Interviewer: The target is a HicB family antitoxin from the Terrabacteria group: MKLDDALKATYPITIIPAQEGGYVAVFPDLPGLLTQAETLEELMVMAEDAKRGWMEVVSAQGQDIPAPGSGGDVDTYSGKFNLRVPKTLHRDLARRAEREGVSLNQWAVTLLAEGNRAG

The starting nanobody, numbered sequentially along its chain, is: EVQLVESGGGLVQPGGSLRLSCAASGFTSRFYIMSWVRQAPGKGLEWVSYIWSLVDWINYADSVKGRFTISRDNSKNTLYLQMNSLRAEDTASYYCARSPSWFLFGGVWGQGTLVTVSS

Folding the sequences together gives this model.
Amino acid sequence: MKLDDALKATYPITIIPAQEGGYVAVFPDLPGLLTQAETLEELMVMAEDAKRGWMEVVSAQGQDIPAPGSGGDVDTYSGKFNLRVPKTLHRDLARRAEREGVSLNQWAVTLLAEGNRAG
Amino acid sequence: EVQLVESGGGLVQPGGSLRLSCAASGFTSRFYIMSWVRQAPGKGLEWVSYIWSLVDWINYADSVKGRFTISRDNSKNTLYLQMNSLRAEDTASYYCARSPSWFLFGGVWGQGTLVTVSS
């Protein structure tokens, strides 16, 4: 979609309560877009700002903005899958995650999101 | 009522250390993506670090990895930037910000605190 059309469209939003309080928002149709806030009211403000920024970055890169419903089967995904990697890659990911101050899972998610968006 | 107030800047010699503080008021900072951004004199804004409490993720710009550490004290609603092994090129105004998402810079900003690294 063109930027102007995407900004007018309605995109579904998934709201996930965090265990320690607060909320995370994910847009199923806009890969890699996440935000967080303390309250649902603030979350909606943060999510709108993040969505606009995501669309502007993607458009400026010359990439198509996904239409609403293009990821409409997101609820059929658990968010878990098995991945087998070479032992050396596993070690390197674990070492990098430690240097970045995050868990292995968090580091892997970051790299997958960035790579999926970029390429 | 949402405010961020940076402090802890000053003059320091190369190789020295400083700890910057960012006092948040009007919101509970652990529920939001918080960041440090800097601006060298006459230059553009440069992202330094993010902290995402709800997904346990911290990231740094390559230029500061291994020297700078972002942290927080939730009881004081305060974000910190520990800066070690300071170099002349670290001279900048340092800003604390509440960011909309991990790939977006900006949002609500503080007034900045000046760090000068000079002999």

Designer: Every structure and binding outcome here is computed, not measured.

Interviewer: What does Trp102→Thr do in the binder's CDR3?

Designer: Predicted affinity is about the same. With either the large aromatic or the small hydroxyl side chain, the model cannot place the binder reliably. The starting design remains the template, our best so far.

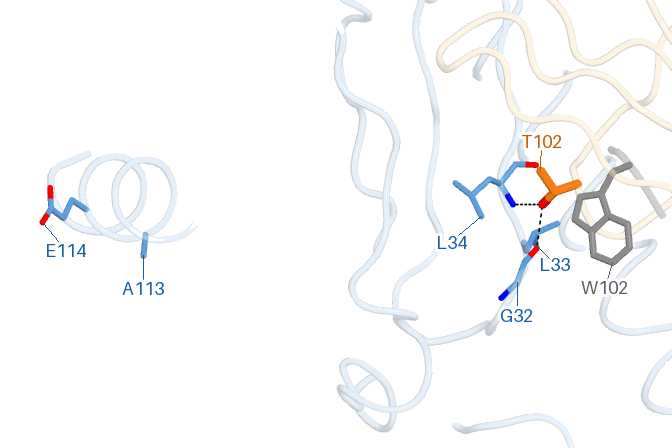
Trp102→Thr near target Gly32, Leu33 and Leu34, with the old side chain gray, the new one orange and target residues blue. The close-ups each come from a single predicted structure, whose polar contacts are dashed; the text goes by what most predictions agree on, which may be fewer bonds.

Interviewer: What about Ile33→Trp in CDR1, Leu54→Pro in CDR2 and Phe103→Trp in CDR3?

Designer: This variant is less likely to bind, by the model. Its placement is also uncertain, so no contacts explain the decline. The template stays.

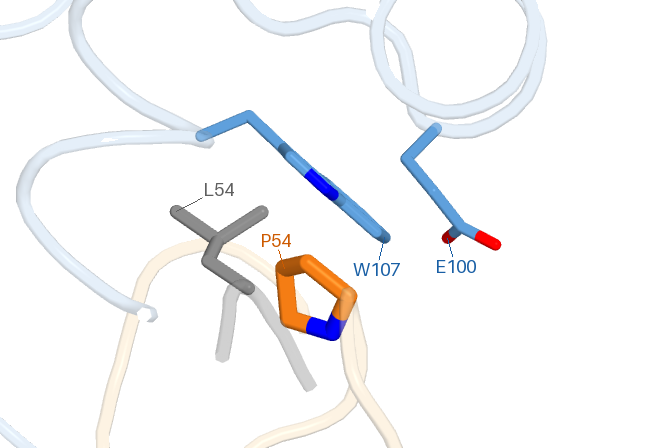
Leu54→Pro, with target Glu100 and Trp107.

Interviewer: And Trp52→Met in CDR2, with Trp102→Thr and Gly106→Arg in CDR3?

Designer: The modelled interface improves, and this becomes the template. A defined binding position emerges. The binder's flexible Met52 rests against target Val24, Leu34 and Gln36. Its Thr102 hydrogen-bonds to the backbone of target Gly32 and Leu34, and pairs backbone to backbone with Leu34. Its Arg106 forms a salt bridge with target Asp49. Thr102 alone made no difference, so the gain seems to need at least one of its companions.

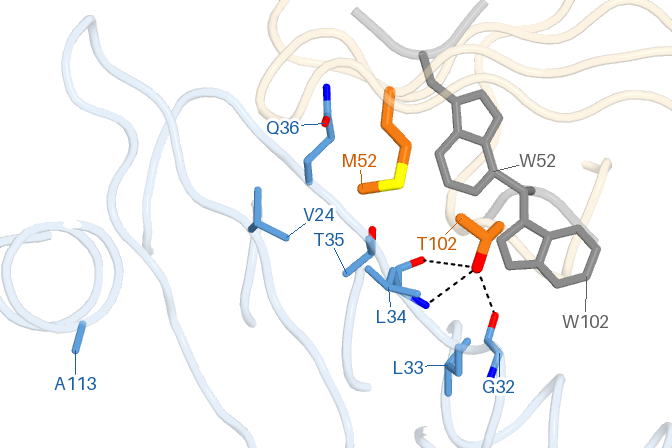
Trp102→Thr and Trp52→Met, with target Val24, Gly32, Leu34 and Gln36.

Interviewer: What happens with Arg106→Gln in the binder?

Designer: Predicted affinity hardly changes. Neutral glutamine gives up the salt bridge to target Asp49 and finds no lasting partner, which suggests that the bridge contributes little at this stage. The template keeps arginine.

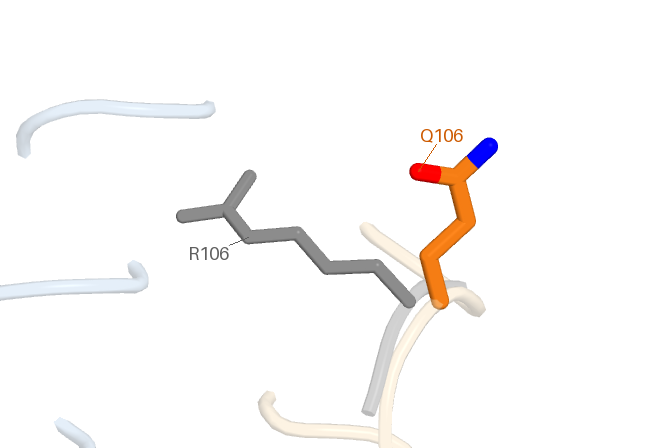
Arg106→Gln, with no target residue close enough to draw.

Interviewer: How does Pro100→Asn in CDR3 fare?

Designer: Predicted affinity increases, and the replacement joins the template. Both residues hydrogen-bond to target Thr35 through their backbone, but asparagine adds a hydrogen bond to target Asp49, which proline's ring cannot offer. The binder's Arg106 also settles against Asp49. These gains probably outweigh a lost backbone hydrogen bond from binder Arg30 to target Gln36.

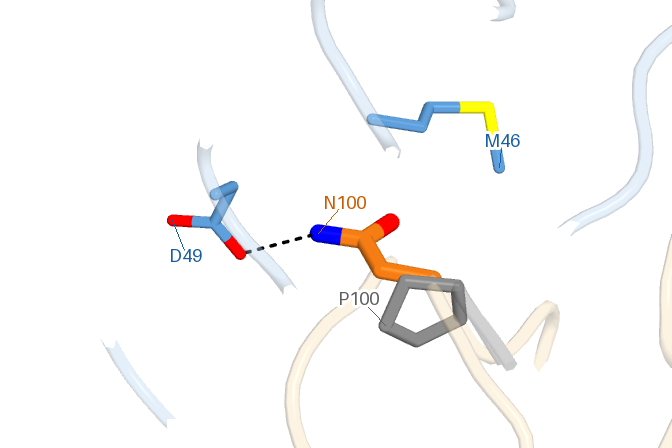
Pro100→Asn, with target Met46 and Asp49.

Interviewer: Next, Arg30→Tyr in CDR1 with Phe103→Ile in CDR3?

Designer: The variant is more likely to bind, by the model, and both replacements carry forward. Binder position 30 trades a hydrogen bond to the target's Glu20 backbone for glancing contact. Phe103 lay against target Trp54 and Val57, whereas the smaller, branched Ile103 meets Leu33 and Trp54. Binder Ile33 and Val55 gain packing on target Leu34 and Val24 respectively, and binder Asp56 hydrogen-bonds to target Ser103, though binder Met52 leaves Gln36. A closer hydrophobic fit is plausible, but neither replacement can take sole credit.

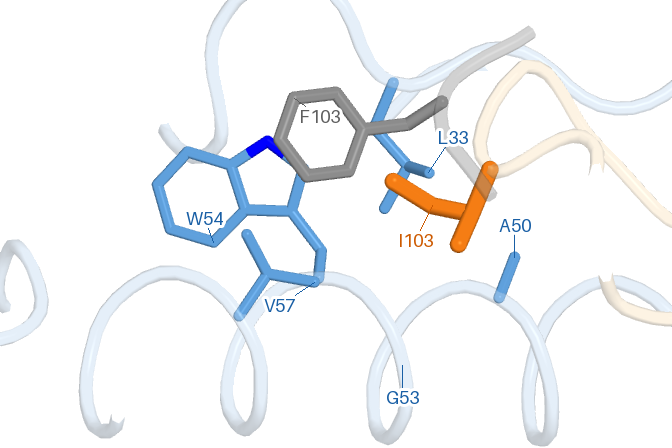
Phe103→Ile, with target Leu33, Trp54 and Val57.

Interviewer: What of Ser99→Thr, Ser101→Asn and Phe105→Leu, all in CDR3?

Designer: Predicted affinity is lower, so the template stands. Binder Asn101 keeps serine's contact with target Ala50 and adds Leu33, while positions 99 and 105 make no lasting contact. Elsewhere, binder Ile33 loses target Leu34, and binder Arg106 loses the template's salt bridge to target Glu56. The loop may sit less well overall.

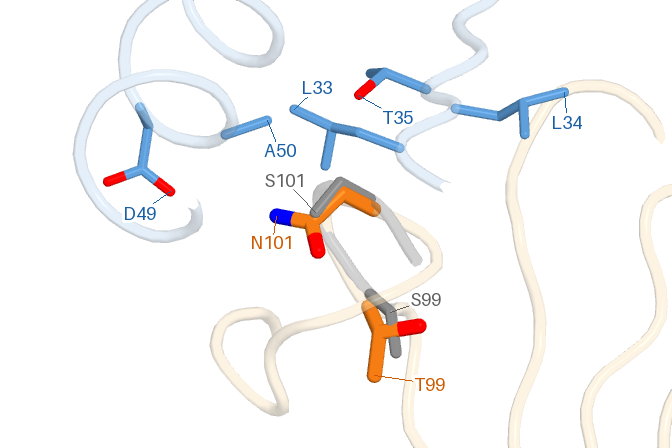
Ser101→Asn and Ser99→Thr, with target Leu33, Thr35 and Ala50.

Interviewer: And Ile58→Gly in CDR2 with Ser101→Asp in CDR3?

Designer: The modelled interface deteriorates sharply, and the template is kept. The binder shifts. Its Ile58 packed against target Val102 and made a backbone hydrogen bond to target Gln106, and glycine does neither. Neighbouring binder Asp56 and Trp57 lose contacts too. Binder Asp101 brings a charge against the nonpolar target Leu33 and Ala50, so either replacement could be costly.

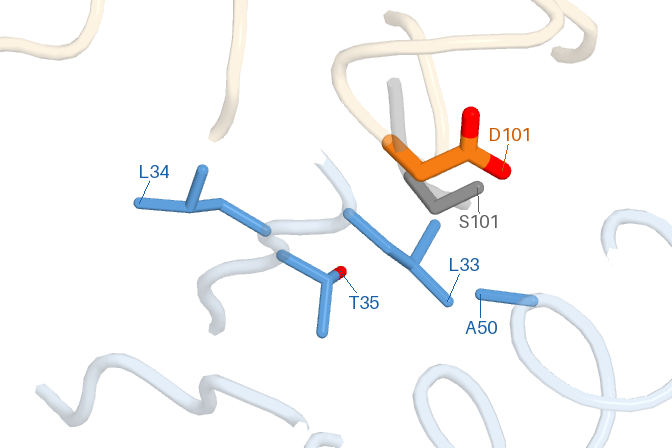
Ser101→Asp, with target Leu33 and Ala50.

Interviewer: What does Tyr32→Arg do in CDR1?

Designer: Predicted affinity decreases greatly, so tyrosine stays. Its ring lay against target Ala37, Glu38, Glu42 and Met46, with a hydrogen bond to Glu42. Arginine touches target Gln36 and forms a salt bridge with Glu38, but the binder moves, and its Phe31 loses target Gly21, Gly22 and the backbone pairing with Ala37. Charge attraction apparently cannot replace the ring's fit.

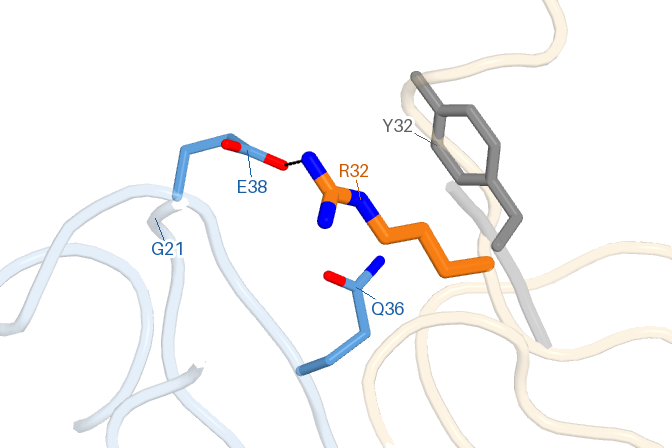
Tyr32→Arg, with target Gly21, Gln36 and Glu38.

Interviewer: How about Asn100→Ser with Phe105→Leu in CDR3?

Designer: The modelled interface deteriorates, leaving the template unchanged. Binder Ser100 still hydrogen-bonds to target Asp49, but the backbone bond to Thr35 goes, as does binder Ile33's packing on target Leu34. The shorter side chain may hold the loop differently. Leu105 has no lasting target contact, yet it appears in an earlier weaker variant too and could act indirectly.

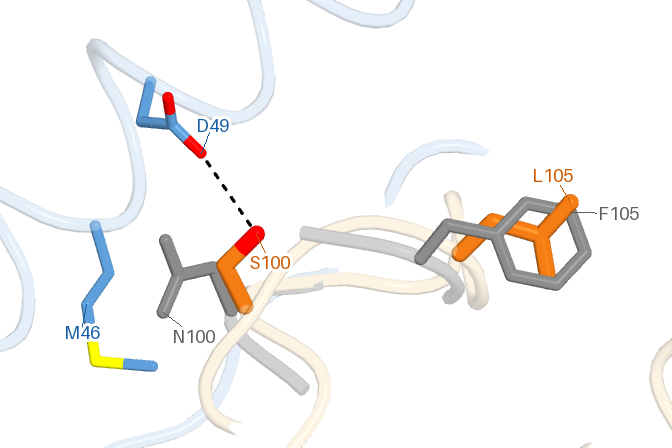
Asn100→Ser and Phe105→Leu, with target Met46 and Asp49.

Interviewer: And Ser53→Asp in CDR2?

Designer: By the model, it is much less likely to bind, and serine is retained. Serine only grazes target Gln36, yet with aspartate the binder has no reliable placement. The contacts don't explain this. Perhaps the position tolerates little added bulk or charge.

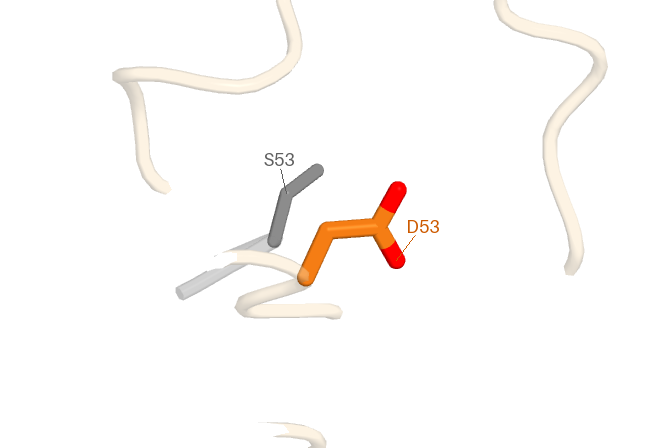
Ser53→Asp, with no target residue close enough to draw.

Interviewer: What comes of Ser29→Phe in CDR1 with Asn100→Ser in CDR3?

Designer: Predicted affinity is far lower, and neither is adopted. Binder position 29 makes no lasting contact either way. Ser100 now only brushes target Thr35, Met46 and Asp49, without asparagine's hydrogen bonds, and binder Phe31 loses its pairing with target Ala37. Both Ser100 variants fare worse, although neither isolates that replacement.

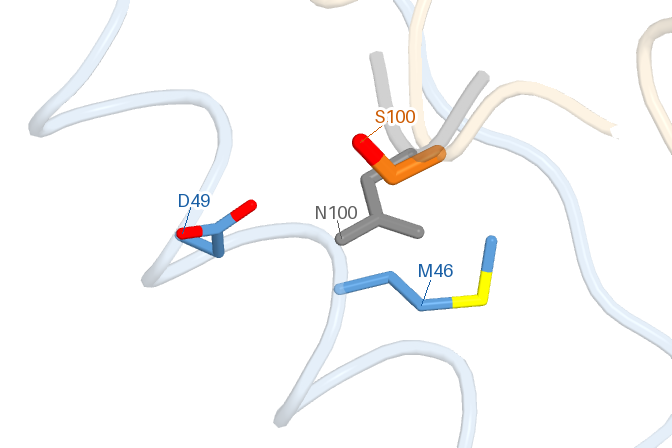
Asn100→Ser, with target Met46 and Asp49.

Interviewer: What about Tyr32→Gln, Ser53→Arg and Ser99→Gly, one in each CDR?

Designer: The modelled interface deteriorates severely, so the template holds. No dependable placement remains. Removing the binder's tyrosine ring from target Glu42 and Met46 and enlarging its Ser53 are both suspects, since each position proved sensitive alone. Binder Ser99 only grazed Met46.

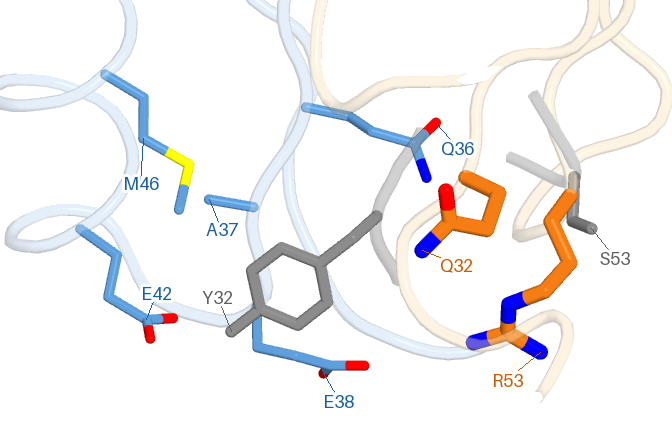
Tyr32→Gln and Ser53→Arg, with target Gln36, Glu38, Glu42 and Met46.

Interviewer: And Met52→Gln, Ser53→Glu and Asn59→Phe, all in CDR2?

Designer: Predicted affinity decreases steeply, and the template is unchanged. Binder Gln52 keeps the contact with target Leu34 and adds a hydrogen bond to Gln36, while Glu53 and Phe59 lose their predecessors' light contacts. The binder shifts, taking its Phe31 off target Gly21, Gly22 and Ala37. A larger, charged residue at 53 may again be responsible.

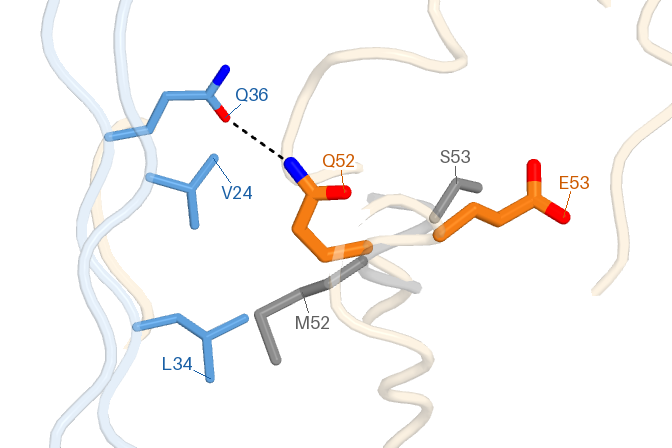
Met52→Gln and Ser53→Glu, with target Val24, Leu34 and Gln36.

Interviewer: How do Ile33→Thr, Ile58→Thr and Thr102→Asp fare, across the three CDRs?

Designer: This variant is far less likely to bind, by the model, and is set aside. Its placement is uncertain. Polar threonines replace the binder isoleucines that packed against target Leu34 and Val102. Binder Asp102, normally unable to donate a side-chain hydrogen bond, probably suits the target backbone at Gly32 and Leu34 poorly. Their effects can't be separated.

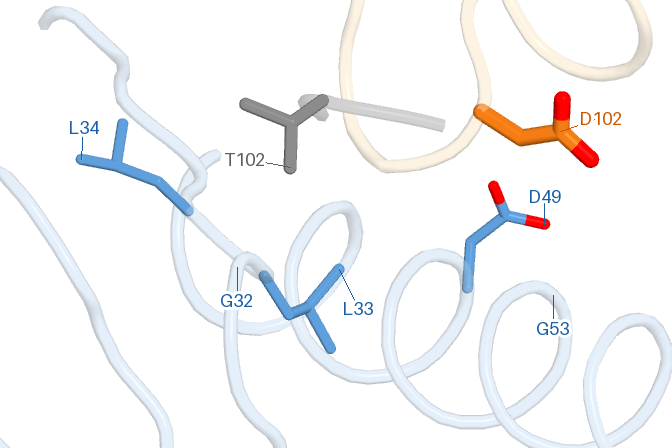
Thr102→Asp, with target Gly32, Leu33 and Leu34.

Interviewer: What about Thr28→Gln and Ile33→Val in CDR1, with Asn59→Ser in CDR2?

Designer: Predicted affinity is much lower, so the template stays. Binder positions 28 and 59 had only marginal contacts. Its Val33, one carbon shorter than isoleucine, loses target Leu34 and merely skims Gln36. Binder Phe31 and Tyr32 also lose contacts with target Ala37, suggesting that CDR1 loosens despite new hydrogen bonds from binder Asn100 to Gln36.

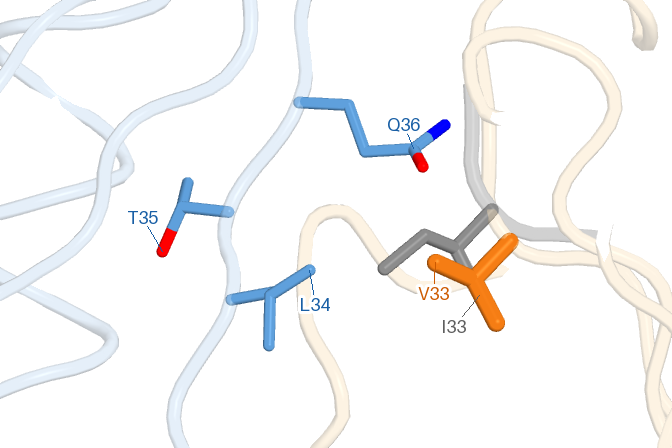
Ile33→Val, with target Leu34, Thr35 and Gln36.

Interviewer: And Thr28→Ser, Ile58→Leu and Arg98→Pro, again one per CDR?

Designer: The modelled interface deteriorates markedly, and none carries forward. Binder Leu58 preserves the contacts with target Val102 and Gln106, and Ser28 loses only a faint touch on target Glu38. Binder position 98 has no lasting target contact, but proline might distort the base of CDR3. That would fit binder Arg106 losing target Glu56, though the cause remains uncertain.

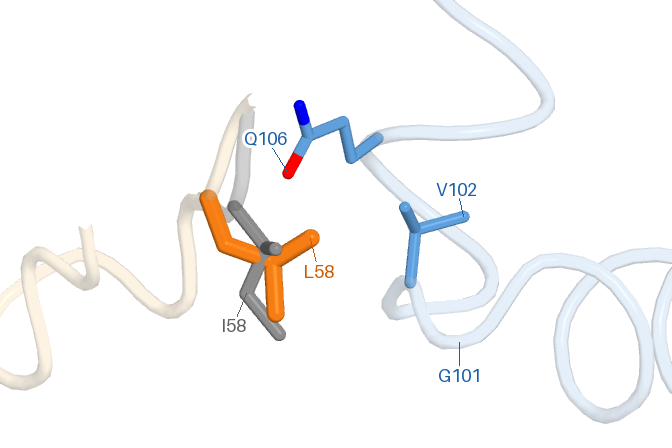
Ile58→Leu, with target Gly101, Val102 and Gln106.

Interviewer: What happens with Leu54→Ser in CDR2 and Arg106→Tyr in CDR3?

Designer: Predicted affinity decreases substantially, and the template stands. Binder Leu54 covered target Ala18, Gly22, Val24 and Gln36, while binder Arg106 formed salt bridges with target Asp49 and Glu56. Neither new residue holds a contact, and the binder shifts. Losing arginine was tolerated in an earlier template, so the missing leucine may matter more, but this variant doesn't isolate it.

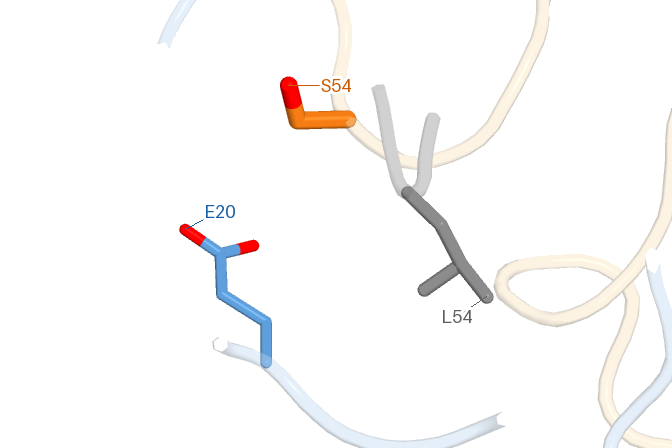
Leu54→Ser, with target Glu20.

Interviewer: Which design is best overall?

Designer: The template carrying Arg30→Tyr, Trp52→Met, Pro100→Asn, Trp102→Thr, Phe103→Ile and Gly106→Arg. Its predicted affinity is far higher than the starting design's, with moderate confidence in the modelled interface.

Its sequence is: EVQLVESGGGLVQPGGSLRLSCAASGFTSYFYIMSWVRQAPGKGLEWVSYIMSLVDWINYADSVKGRFTISRDNSKNTLYLQMNSLRAEDTASYYCARSNSTILFRGVWGQGTLVTVSS

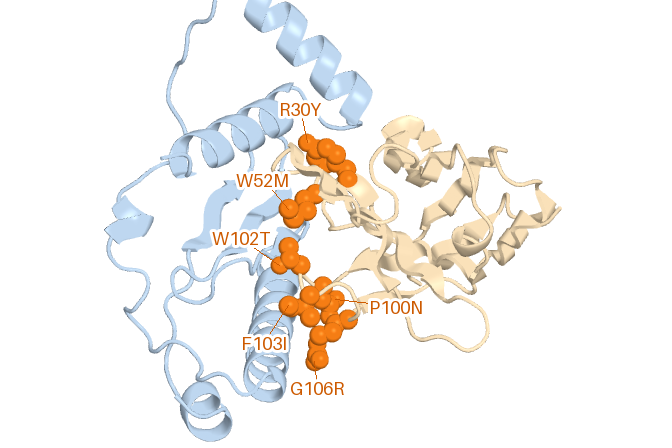
The final complex, with the target pale blue, the binder pale orange and side chains that differ from the start as orange spheres.

Interviewer: So what does this target want from a binder?

Designer: The predictions favor hydrophobic cover for the target's strands and adjoining loop. Binder Phe31 lies against target Gly21 and Gly22 and pairs with the Ala37 backbone, while binder Ile33, Met52, Leu54 and Val55 cover the patch around target Val24, Leu34 and Gln36. Binder Trp57 and Ile58 extend the packing to target Val102, Gln106 and Val109.

In CDR3, they favor compact hydrogen-bonding residues: Asn100 for target Thr35 and Asp49, and Thr102 for the target backbone at Gly32 and Leu34. Hydrophobic Ile103 suits target Leu33 and Trp54. Binder Arg106 complements target Asp49 and Glu56, though its importance is less certain.

Single replacements most directly support Asn100, the aromatic Tyr32 against target Glu42 and Met46, and the small, neutral Ser53. The predictions argue against swapping that ring for a salt bridge or putting charge at binder position 53. More tentatively, they discourage shrinking the binder's hydrophobic residues at 33, 54 and 58, acidic residues at 101 and 102, and proline at 98.